Designing a nanobody against a Devosia RelE/ParE family toxin

A tyrosine on a beta strand is the landmark of this site. Its strand also carries a leucine and an arginine, and around it lie charged helical segments and an acidic tail. The target is a type II toxin-antitoxin system toxin of the RelE/ParE family from Devosia, possibly just one domain of it.

Target sequence: MKQRSVILLESAKRDLRDLTIWLAKEVSPAVARRYVDNVQSRIATLHLGAERGTIRDAGRALRVIGILPRTSLVFSVDDSHVYILRVLHGGQLFEFDDGDDQVDP

Starting nanobody (VHH): EVQLVESGGGVVQPGGSLRLSCVASRISIGSNSMAWYRQTPGNQRDWLATIISETNTRYADSVKGRFTVSRDNAKNTVYLQMNSLRPEDTALYYCRDYAYGYWGQGTLVTVSS

The two are predicted to dock like this:
């Protein structure tokens, strides 16, 4: 199985930060830490077997996978890297507004 | 606040070349995915090219082999090199960041005899 480096893009780091803040406020800091640690562990598994999930944008090769019941990743894969673009929570959809690209989950 | 500013558009004859630039502020393009789109009057924006990394780029079939997307991280600028231009390439060209979804204001390219 091909091994790749996992790189969080700035947008994904921001998503994780926002999720942490939201959970700490809405539930507790302890819950936020545990959940976000779990998310980060799931992201790390993409160093092996990253060619999975649904390809959502023809021509851009972005993939979407669910990693927890309410958390999905948007990512792209090349020969040596996995780039994590977004970490979506709560059923959020990542839309590319690129002319009739109707992105249904 | 994130701003994307396109430039380099102009009038060129068929078969000619242009290089478009998109300068970003308040985001690092080296850490983010960037794309180019174009729009003709009365139509929606069409995706053209995406750069995720120096070795991860994608192109629409209509421009593959003629257009090349690249970036200069030191200048925080993404480029679209357009070669073998055709009248059908006449459009307003936009860059877009995929981290936050911002659009530039566009730069006009006119390909005519």
């Amino acid at each position: 199985m091909k091994q790749r480096s996992v790189i969080l893009l700035e947008s994904a780091k921001r998503d994780l930060r926002d999720l942490t803040i939201w959970l700490a406020k809405e539930v507790s800091p302890a819950v936020a830490r545990r959940y976000v640690d779990n998310v980060q562990s799931r992201i790390a598994t993409l160093h092996l077997g990253a060619e999975r999930g649904t390809i959502r944008d023809a021509g851009r090769a972005l993939r979407v996978i669910g990693i927890l019941p309410r958390t999905s990743l948007v990512f792209s894969v090349d020969d040596s890297h996995v780039y994590i673009l977004r970490v979506l929570h709560g059923g959020q959809l990542f839309e590319f507004d690129d002319g009739d690209d109707q992105v249904d989950p | 606040e994130v701003q994307l500013v396109e430039s380099g558009g102009g009038v060129v004859q068929p078969g000619g070349s242009l290089r478009l630039s998109c300068v970003a502020s308040r985001i690092s393009i080296g850490s983010n995915s960037m794309a180019w789109y174009r729009q003709t009057p009365g139509n929606q924006r069409d995706w053209l090219a995406t750069i995720i990394s120096e070795t991860n780029t994608r192109y629409a079939d209509s421009v593959k082999g003629r257009f090349t997307v690249s970036r200069d991280n030191a200048k925080n600028t993404v480029y679209l090199q357009m070669n073998s231009l055709r009248p059908e390439d006449t459009a307003l060209y936009y860059c877009r960041d995929y981290a936050y979804g911002y659009w530039g204001q566009g730069t006009l390219v006119t390909v005519s005899s």

Every structure and outcome here is predicted by computer, and none has been tested in the lab. Numbering is sequential along each chain and follows no antibody scheme. Each variant is built on the baseline, meaning the best design so far, and compared with it. The starting nanobody has no reliably predicted placement on the target.

1. Tyr59His, in the binder's CDR2, comes out level with the baseline in the prediction. The nanobody still finds no definite place on the toxin, so there are no contacts to compare. The change is dropped.

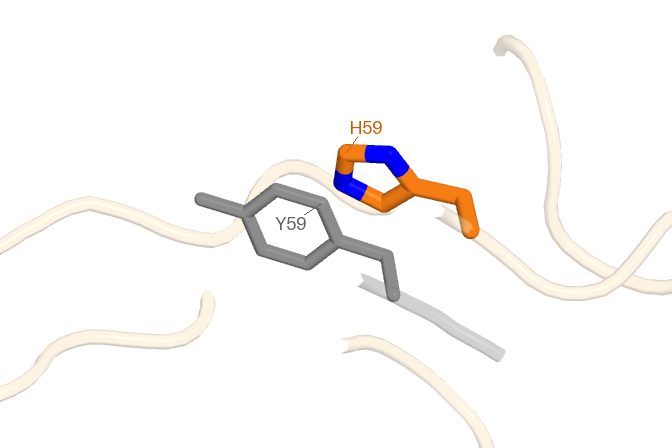
Tyr59His, with the old side chain in gray and the new one in orange; target residues, blue in these close-ups, are too far away to be drawn here. Throughout, dashed lines are the polar contacts of just the one model drawn; the description keeps to bonds found in a majority of the models.

2. Ile29Val + Thr55Ser + Asn56Arg comes out behind. It trims one side chain in CDR1 and another in CDR2, and adds a positive charge to CDR2. Placement remains uncertain, so contacts cannot explain the loss, and the starting sequence stays.

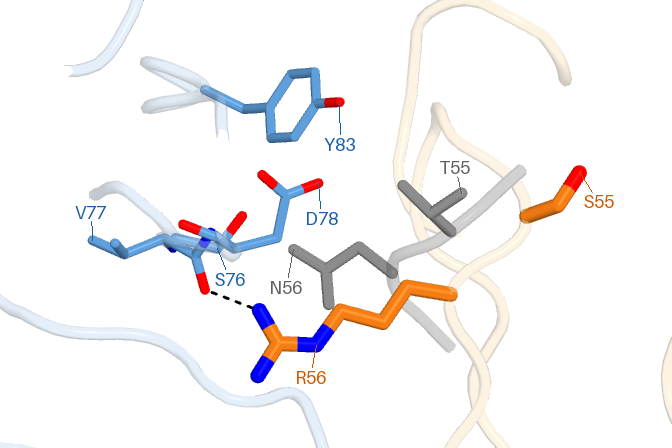
Asn56Arg and Thr55Ser, with target Ser76, Val77, Asp78 and Tyr83.

3. With Tyr98Leu, the design comes out ahead in the prediction. The nanobody now settles onto the toxin, with the new CDR3 leucine against target Ala58. A compact, nonpolar side chain plausibly fits where a long phenol ring does not, although there is no trustworthy tyrosine pose to compare. This single change makes the new baseline.

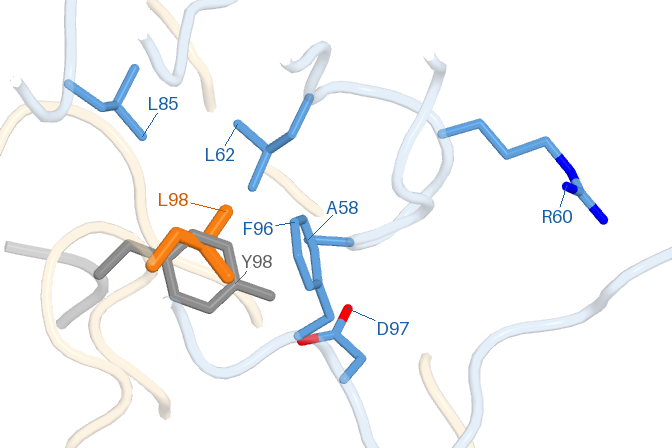
Tyr98Leu, with target Ala58, Arg60, Leu62, Leu85, Phe96 and Asp97.

4. Ser33Thr makes no real difference. In CDR1, serine only grazes target Leu9 and Leu85, and the extra methyl of threonine gets no closer. Binder Ser31 gains contact with target Glu10 and binder Arg96 forms a salt bridge to target Glu95, but the baseline stands.

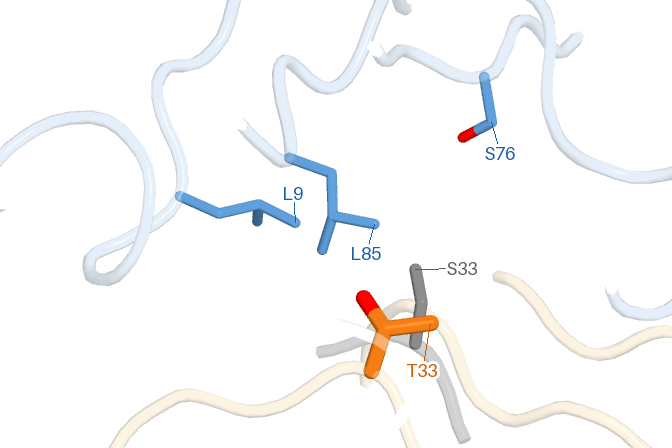
Ser33Thr, with target Leu9, Ser76 and Leu85.

5. Gly101Pro comes out behind. Neither residue at this CDR3 position holds a contact, yet the nanobody shifts. Binder Ser53 leaves target Tyr83 and binder Tyr100 leaves target Arg86. Binder Leu98 reaches target Arg60, but binder Arg96 also ends up near that like charge. Proline restricts the backbone, which may be what moves the loop here. Glycine stays.

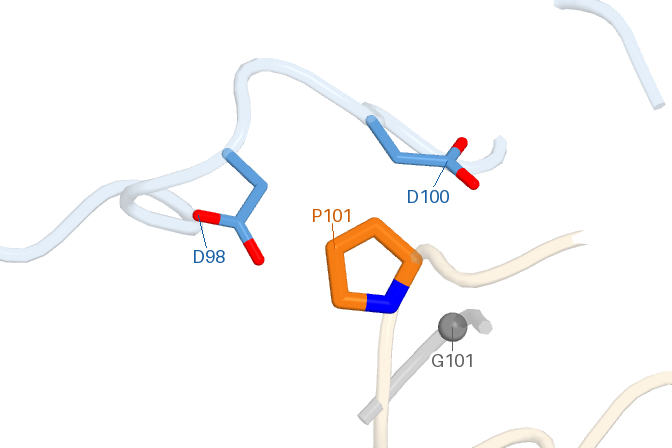
Gly101Pro, with the old binder laid onto the new pose and target Asp98 and Asp100 drawn.

6. Ser33Ala + Gly101Pro ties with the baseline. Ala33 sits against target Leu85, which serine only skimmed, and Pro101 brushes target Glu95. Hydrogen bonds form from binder Ser31 to target Glu10, backbone to backbone, and from binder Asn56 to target Asp78. Against that, binder Ile52 and Tyr100 lose target Ser76 and Arg86 respectively, and binder Arg96 again nears target Arg60. Since proline alone loses ground, alanine appears to compensate, perhaps because a methyl suits leucine neighbors better than a hydroxyl. Neither change is kept.

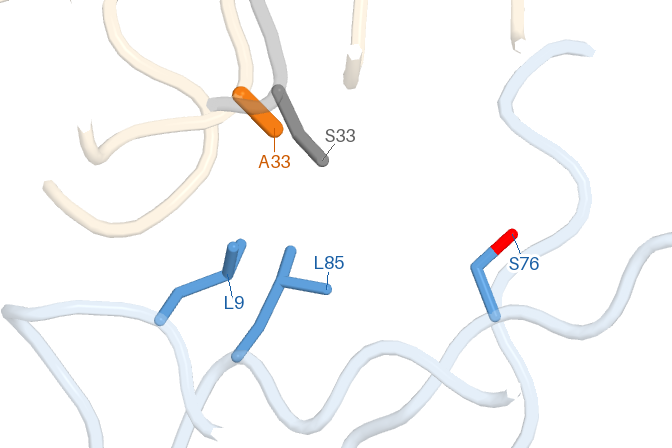
Ser33Ala, with target Leu9, Ser76 and Leu85.

7. Arg58Asn leaves the prediction about where it was. The long CDR2 arginine rests on target Ala61, while the shorter, neutral asparagine just reaches Gly59 and Ala61. Binder Arg96 picks up the salt bridge to target Glu95. The arginine looks dispensable, but the baseline is unchanged.

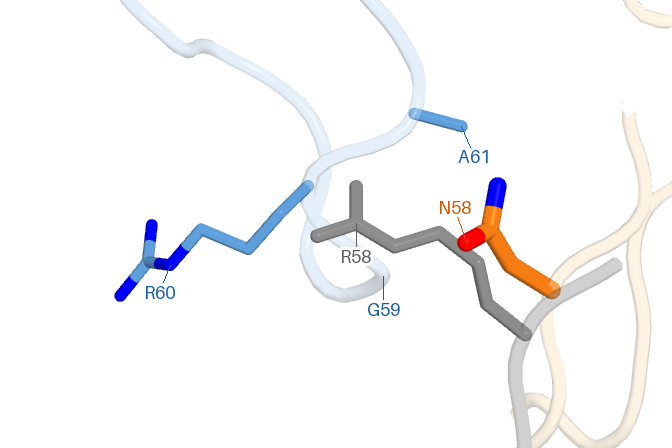
Arg58Asn, with target Gly59, Arg60 and Ala61.

8. Gly30Tyr + Ile52Met + Arg58Leu falls behind the baseline. Tyr30 loses glycine's faint contact with target Glu10. Met52 keeps target Ser76 but trades Tyr83 for Leu85, and Leu58 gives up target Ala61 for a glancing touch on Arg60. The added nonpolar surface buys little, and leaving the tyrosine ring may be costly, though no single change can be blamed. All are discarded.

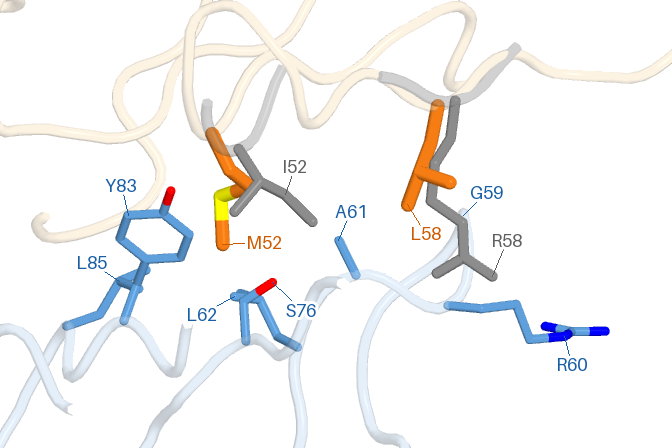
Ile52Met and Arg58Leu, with target Gly59, Arg60, Ala61, Ser76, Tyr83 and Leu85 among the residues drawn.

9. Ser33Asp + Asn56Asp + Arg58Ser comes out far behind in the prediction, and the nanobody no longer has a dependable placement. In the baseline, these positions lie by target Leu9 and Leu85, Asp78, and Ala61, respectively. Keeping that pose would put one carboxylate among leucines and another beside an acid. Either could explain the collapse, though the changes are not tested separately. The baseline stays.

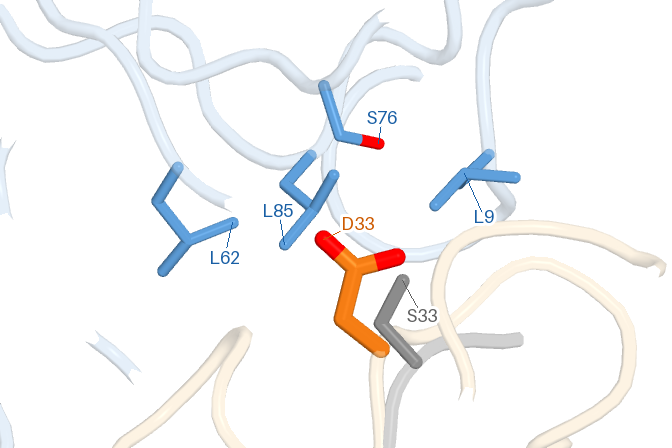
Ser33Asp, with the variant laid onto the earlier design's pose beside target Leu9, Leu62, Ser76 and Leu85.

10. For Arg58His + Leu98Ile + Tyr100Arg, the result is a draw. His58 keeps the contact with target Ala61, and Ile98 lies against target Leu62 and Leu85 instead of Ala58. Like the tyrosine, Arg100 leans on target Ser11 and Arg86. It adds a hydrogen bond to the Ser11 backbone and a salt bridge to target Asp15, but sits close to the positive charges of target Arg14 and Arg86, so attraction and repulsion may cancel. Binder Ser31 also regains its backbone bond to target Glu10. Nothing carries forward.

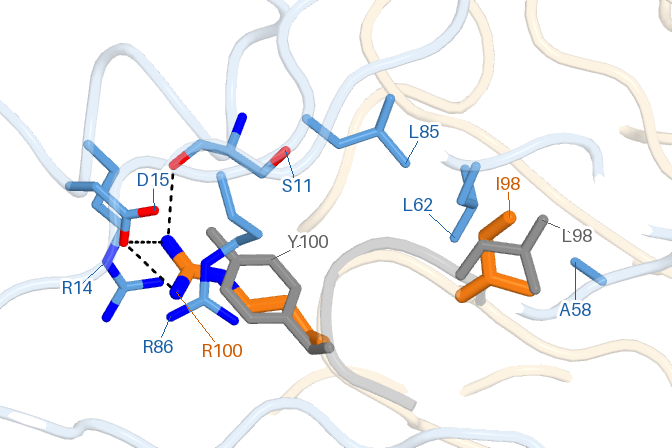
Tyr100Arg and Leu98Ile, with target Ser11, Arg14, Asp15, Ala58, Leu62, Leu85 and Arg86.

11. Ser31Gly + Arg58Asn comes out even. Gly31 makes a backbone hydrogen bond with target Glu10, where the baseline serine has no lasting contact, while Asn58 lets go of target Ala61. Binder Asn56 gains a hydrogen bond to target Asp78, and binder Ile52 slips off target Ser76. The trade brings no net benefit and is not kept.

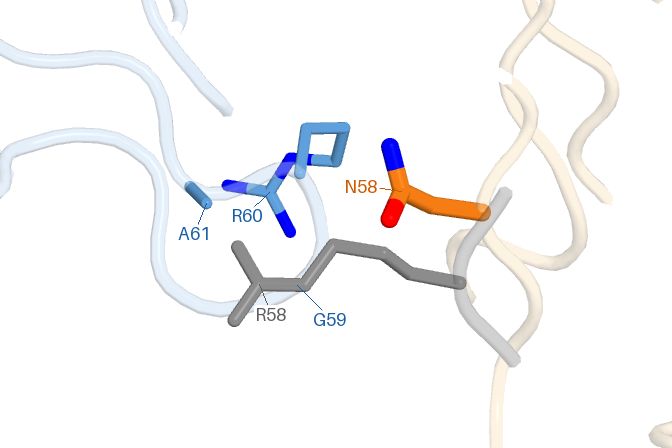
Arg58Asn, with target Gly59, Arg60 and Ala61.

12. Gly30Ser + Ser31Gly + Ser33Ala comes out ahead of the baseline. Ser30 loses the light touch on target Glu10, but Gly31 bonds to its backbone, and Ala33 stays at the edge of target Leu9 and Leu85. Binder Trp47, in the framework, now lies against target Arg60 and binder Arg96 pairs with target Glu95, while binder Ile52 leaves target Ser76. Moving the glycine along may let CDR1 sit more comfortably, but the credit belongs to the set, which joins the baseline.

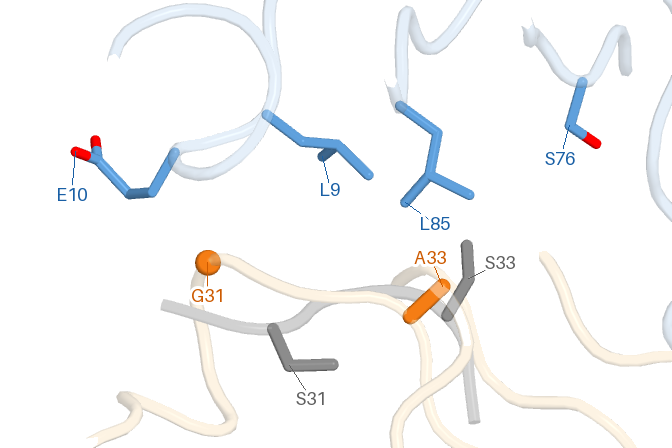
Ser31Gly and Ser33Ala, with target Leu9, Glu10, Ser76 and Leu85.

13. Thr50Val + Gly101Pro puts the design behind. Neither position, in CDR2 or CDR3, has a stable contact before or after, but the pose moves. Binder Trp47 leaves target Arg60 and, along with Leu98, settles on target Ala58. Binder Arg96 loses its salt bridges to target Glu95 and Asp97. The damage appears indirect, and both changes are dropped.

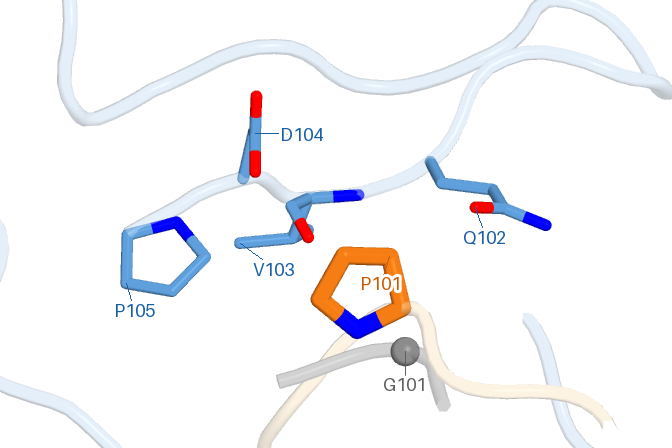
Gly101Pro, with target Gln102, Val103, Asp104 and Pro105.

14. The prediction has Ser28Thr + Asn32Tyr + Arg58Asn coming out ahead. Position 28 stays clear of the target. Tyr32 lays its ring against target Glu10 and Ser11, which asparagine hardly reached. Asn58 gives up arginine's contact with target Ala61 and its hydrogen bond to the Val77 backbone, and only skims target Gly59, Arg60 and Ala61. Since Arg58Asn alone is neutral on an earlier baseline, the broader CDR1 contact is the likeliest contributor, though it is not isolated. All three changes are kept.

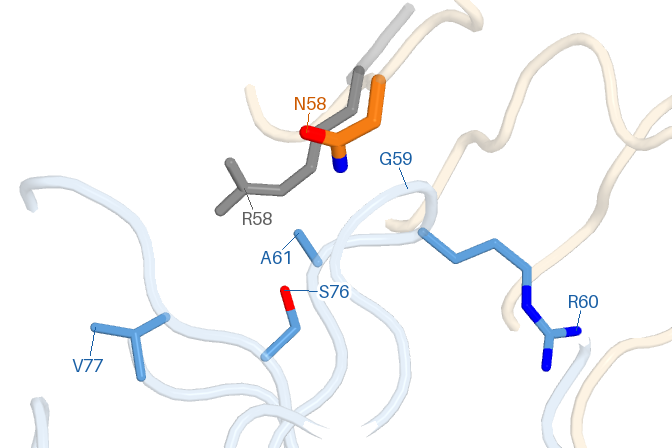
Arg58Asn, with target Gly59, Arg60, Ala61, Ser76 and Val77.

15. Ser53Arg + Asn58Thr + Tyr100Ala ends up behind. Arg53 still touches target Tyr83 but lacks serine's hydrogen bond to it, and Thr58 only brushes target Gly59. Ala100 loses all that tyrosine provided: contact with target Ser11 and Arg86, and a hydrogen bond to the Ser11 backbone. Binder Ile52 gains target Leu9 and binder Ala99 reaches target Leu85 and Arg86, apparently too little to compensate. The baseline holds.

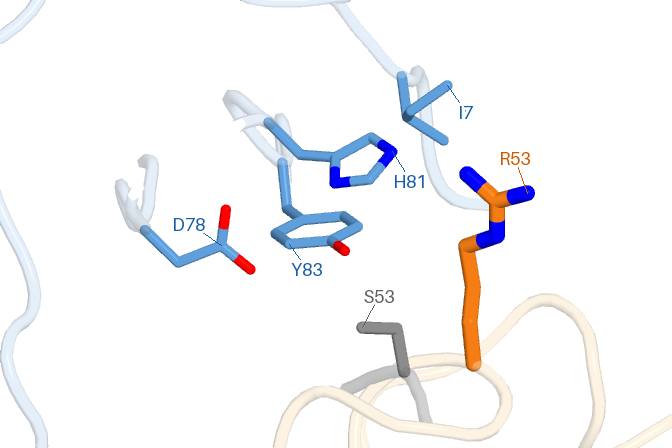
Ser53Arg, with target Ile7, Asp78, His81 and Tyr83.

16. Thr57Ile + Gly101Pro comes out ahead in the prediction and is kept. Position 57 in CDR2 makes no steady contact either way, and Pro101 only grazes target Glu95. Binder Tyr37 exchanges its contacts with target Arg60 and Asp97 for a hydrogen bond to the Phe96 backbone. Binder Ile52 meets target Leu9, and binder Thr55 hydrogen-bonds to target Asp78. The changed residues' own contacts do not explain the gain. Given the earlier proline variants, its effect seems to depend on the surrounding sequence.

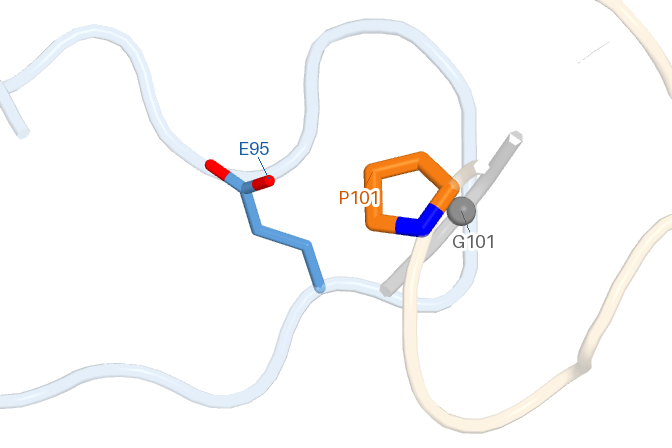
Gly101Pro, with target Glu95.

That variant is the best overall and comes out far ahead of the start, with a confidently predicted interface. It carries Ser28Thr + Gly30Ser + Ser31Gly + Asn32Tyr + Ser33Ala + Thr57Ile + Arg58Asn + Tyr98Leu + Gly101Pro.

Final sequence: EVQLVESGGGVVQPGGSLRLSCVASRITISGYAMAWYRQTPGNQRDWLATIISETNINYADSVKGRFTVSRDNAKNTVYLQMNSLRPEDTALYYCRDLAYPYWGQGTLVTVSS

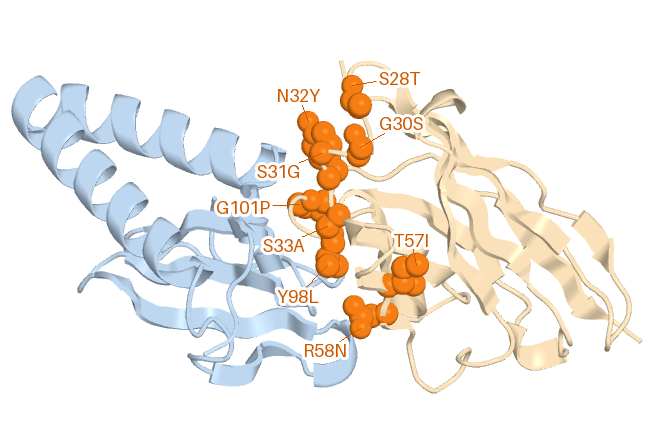
The final complex, with the target in pale blue, the binder in pale orange and the side chains that differ from the start as orange spheres.

The predictions favor modest nonpolar side chains over the target's leucines: binder Leu98 against Leu62 and Leu85, Ala33 against Leu85, and Ile52 between Leu9 and Tyr83. Beside these, they favor small, neutral hydrogen-bonding residues in CDR2, with Ser53 bonding to target Tyr83, Thr55 to Asp78 and Asn56 to Ser76.

Along the target's first helix, aromatics and backbone bonds are favored. Binder Gly31 and Tyr32 engage target Glu10. Binder Tyr100 lies along target Ser11, Arg14 and Arg86 and hydrogen-bonds to Asp15 and Arg86, supported by Ala99 at Arg86 and Tyr102 at Arg14. On the other flank, binder Trp47 and Asn58 rest on target Arg60, Tyr37 bonds to the Phe96 backbone, and Arg45 pairs with target Asp98.

The predictions argue against tyrosine at binder position 98. Less firmly, since these changes come in groups, they disfavor acids facing the leucines or target Asp78, losing the hydrogen bond at position 53, and cutting position 100 down to alanine. Proline at 101 is favored only in the final combination and should not be assumed to help elsewhere.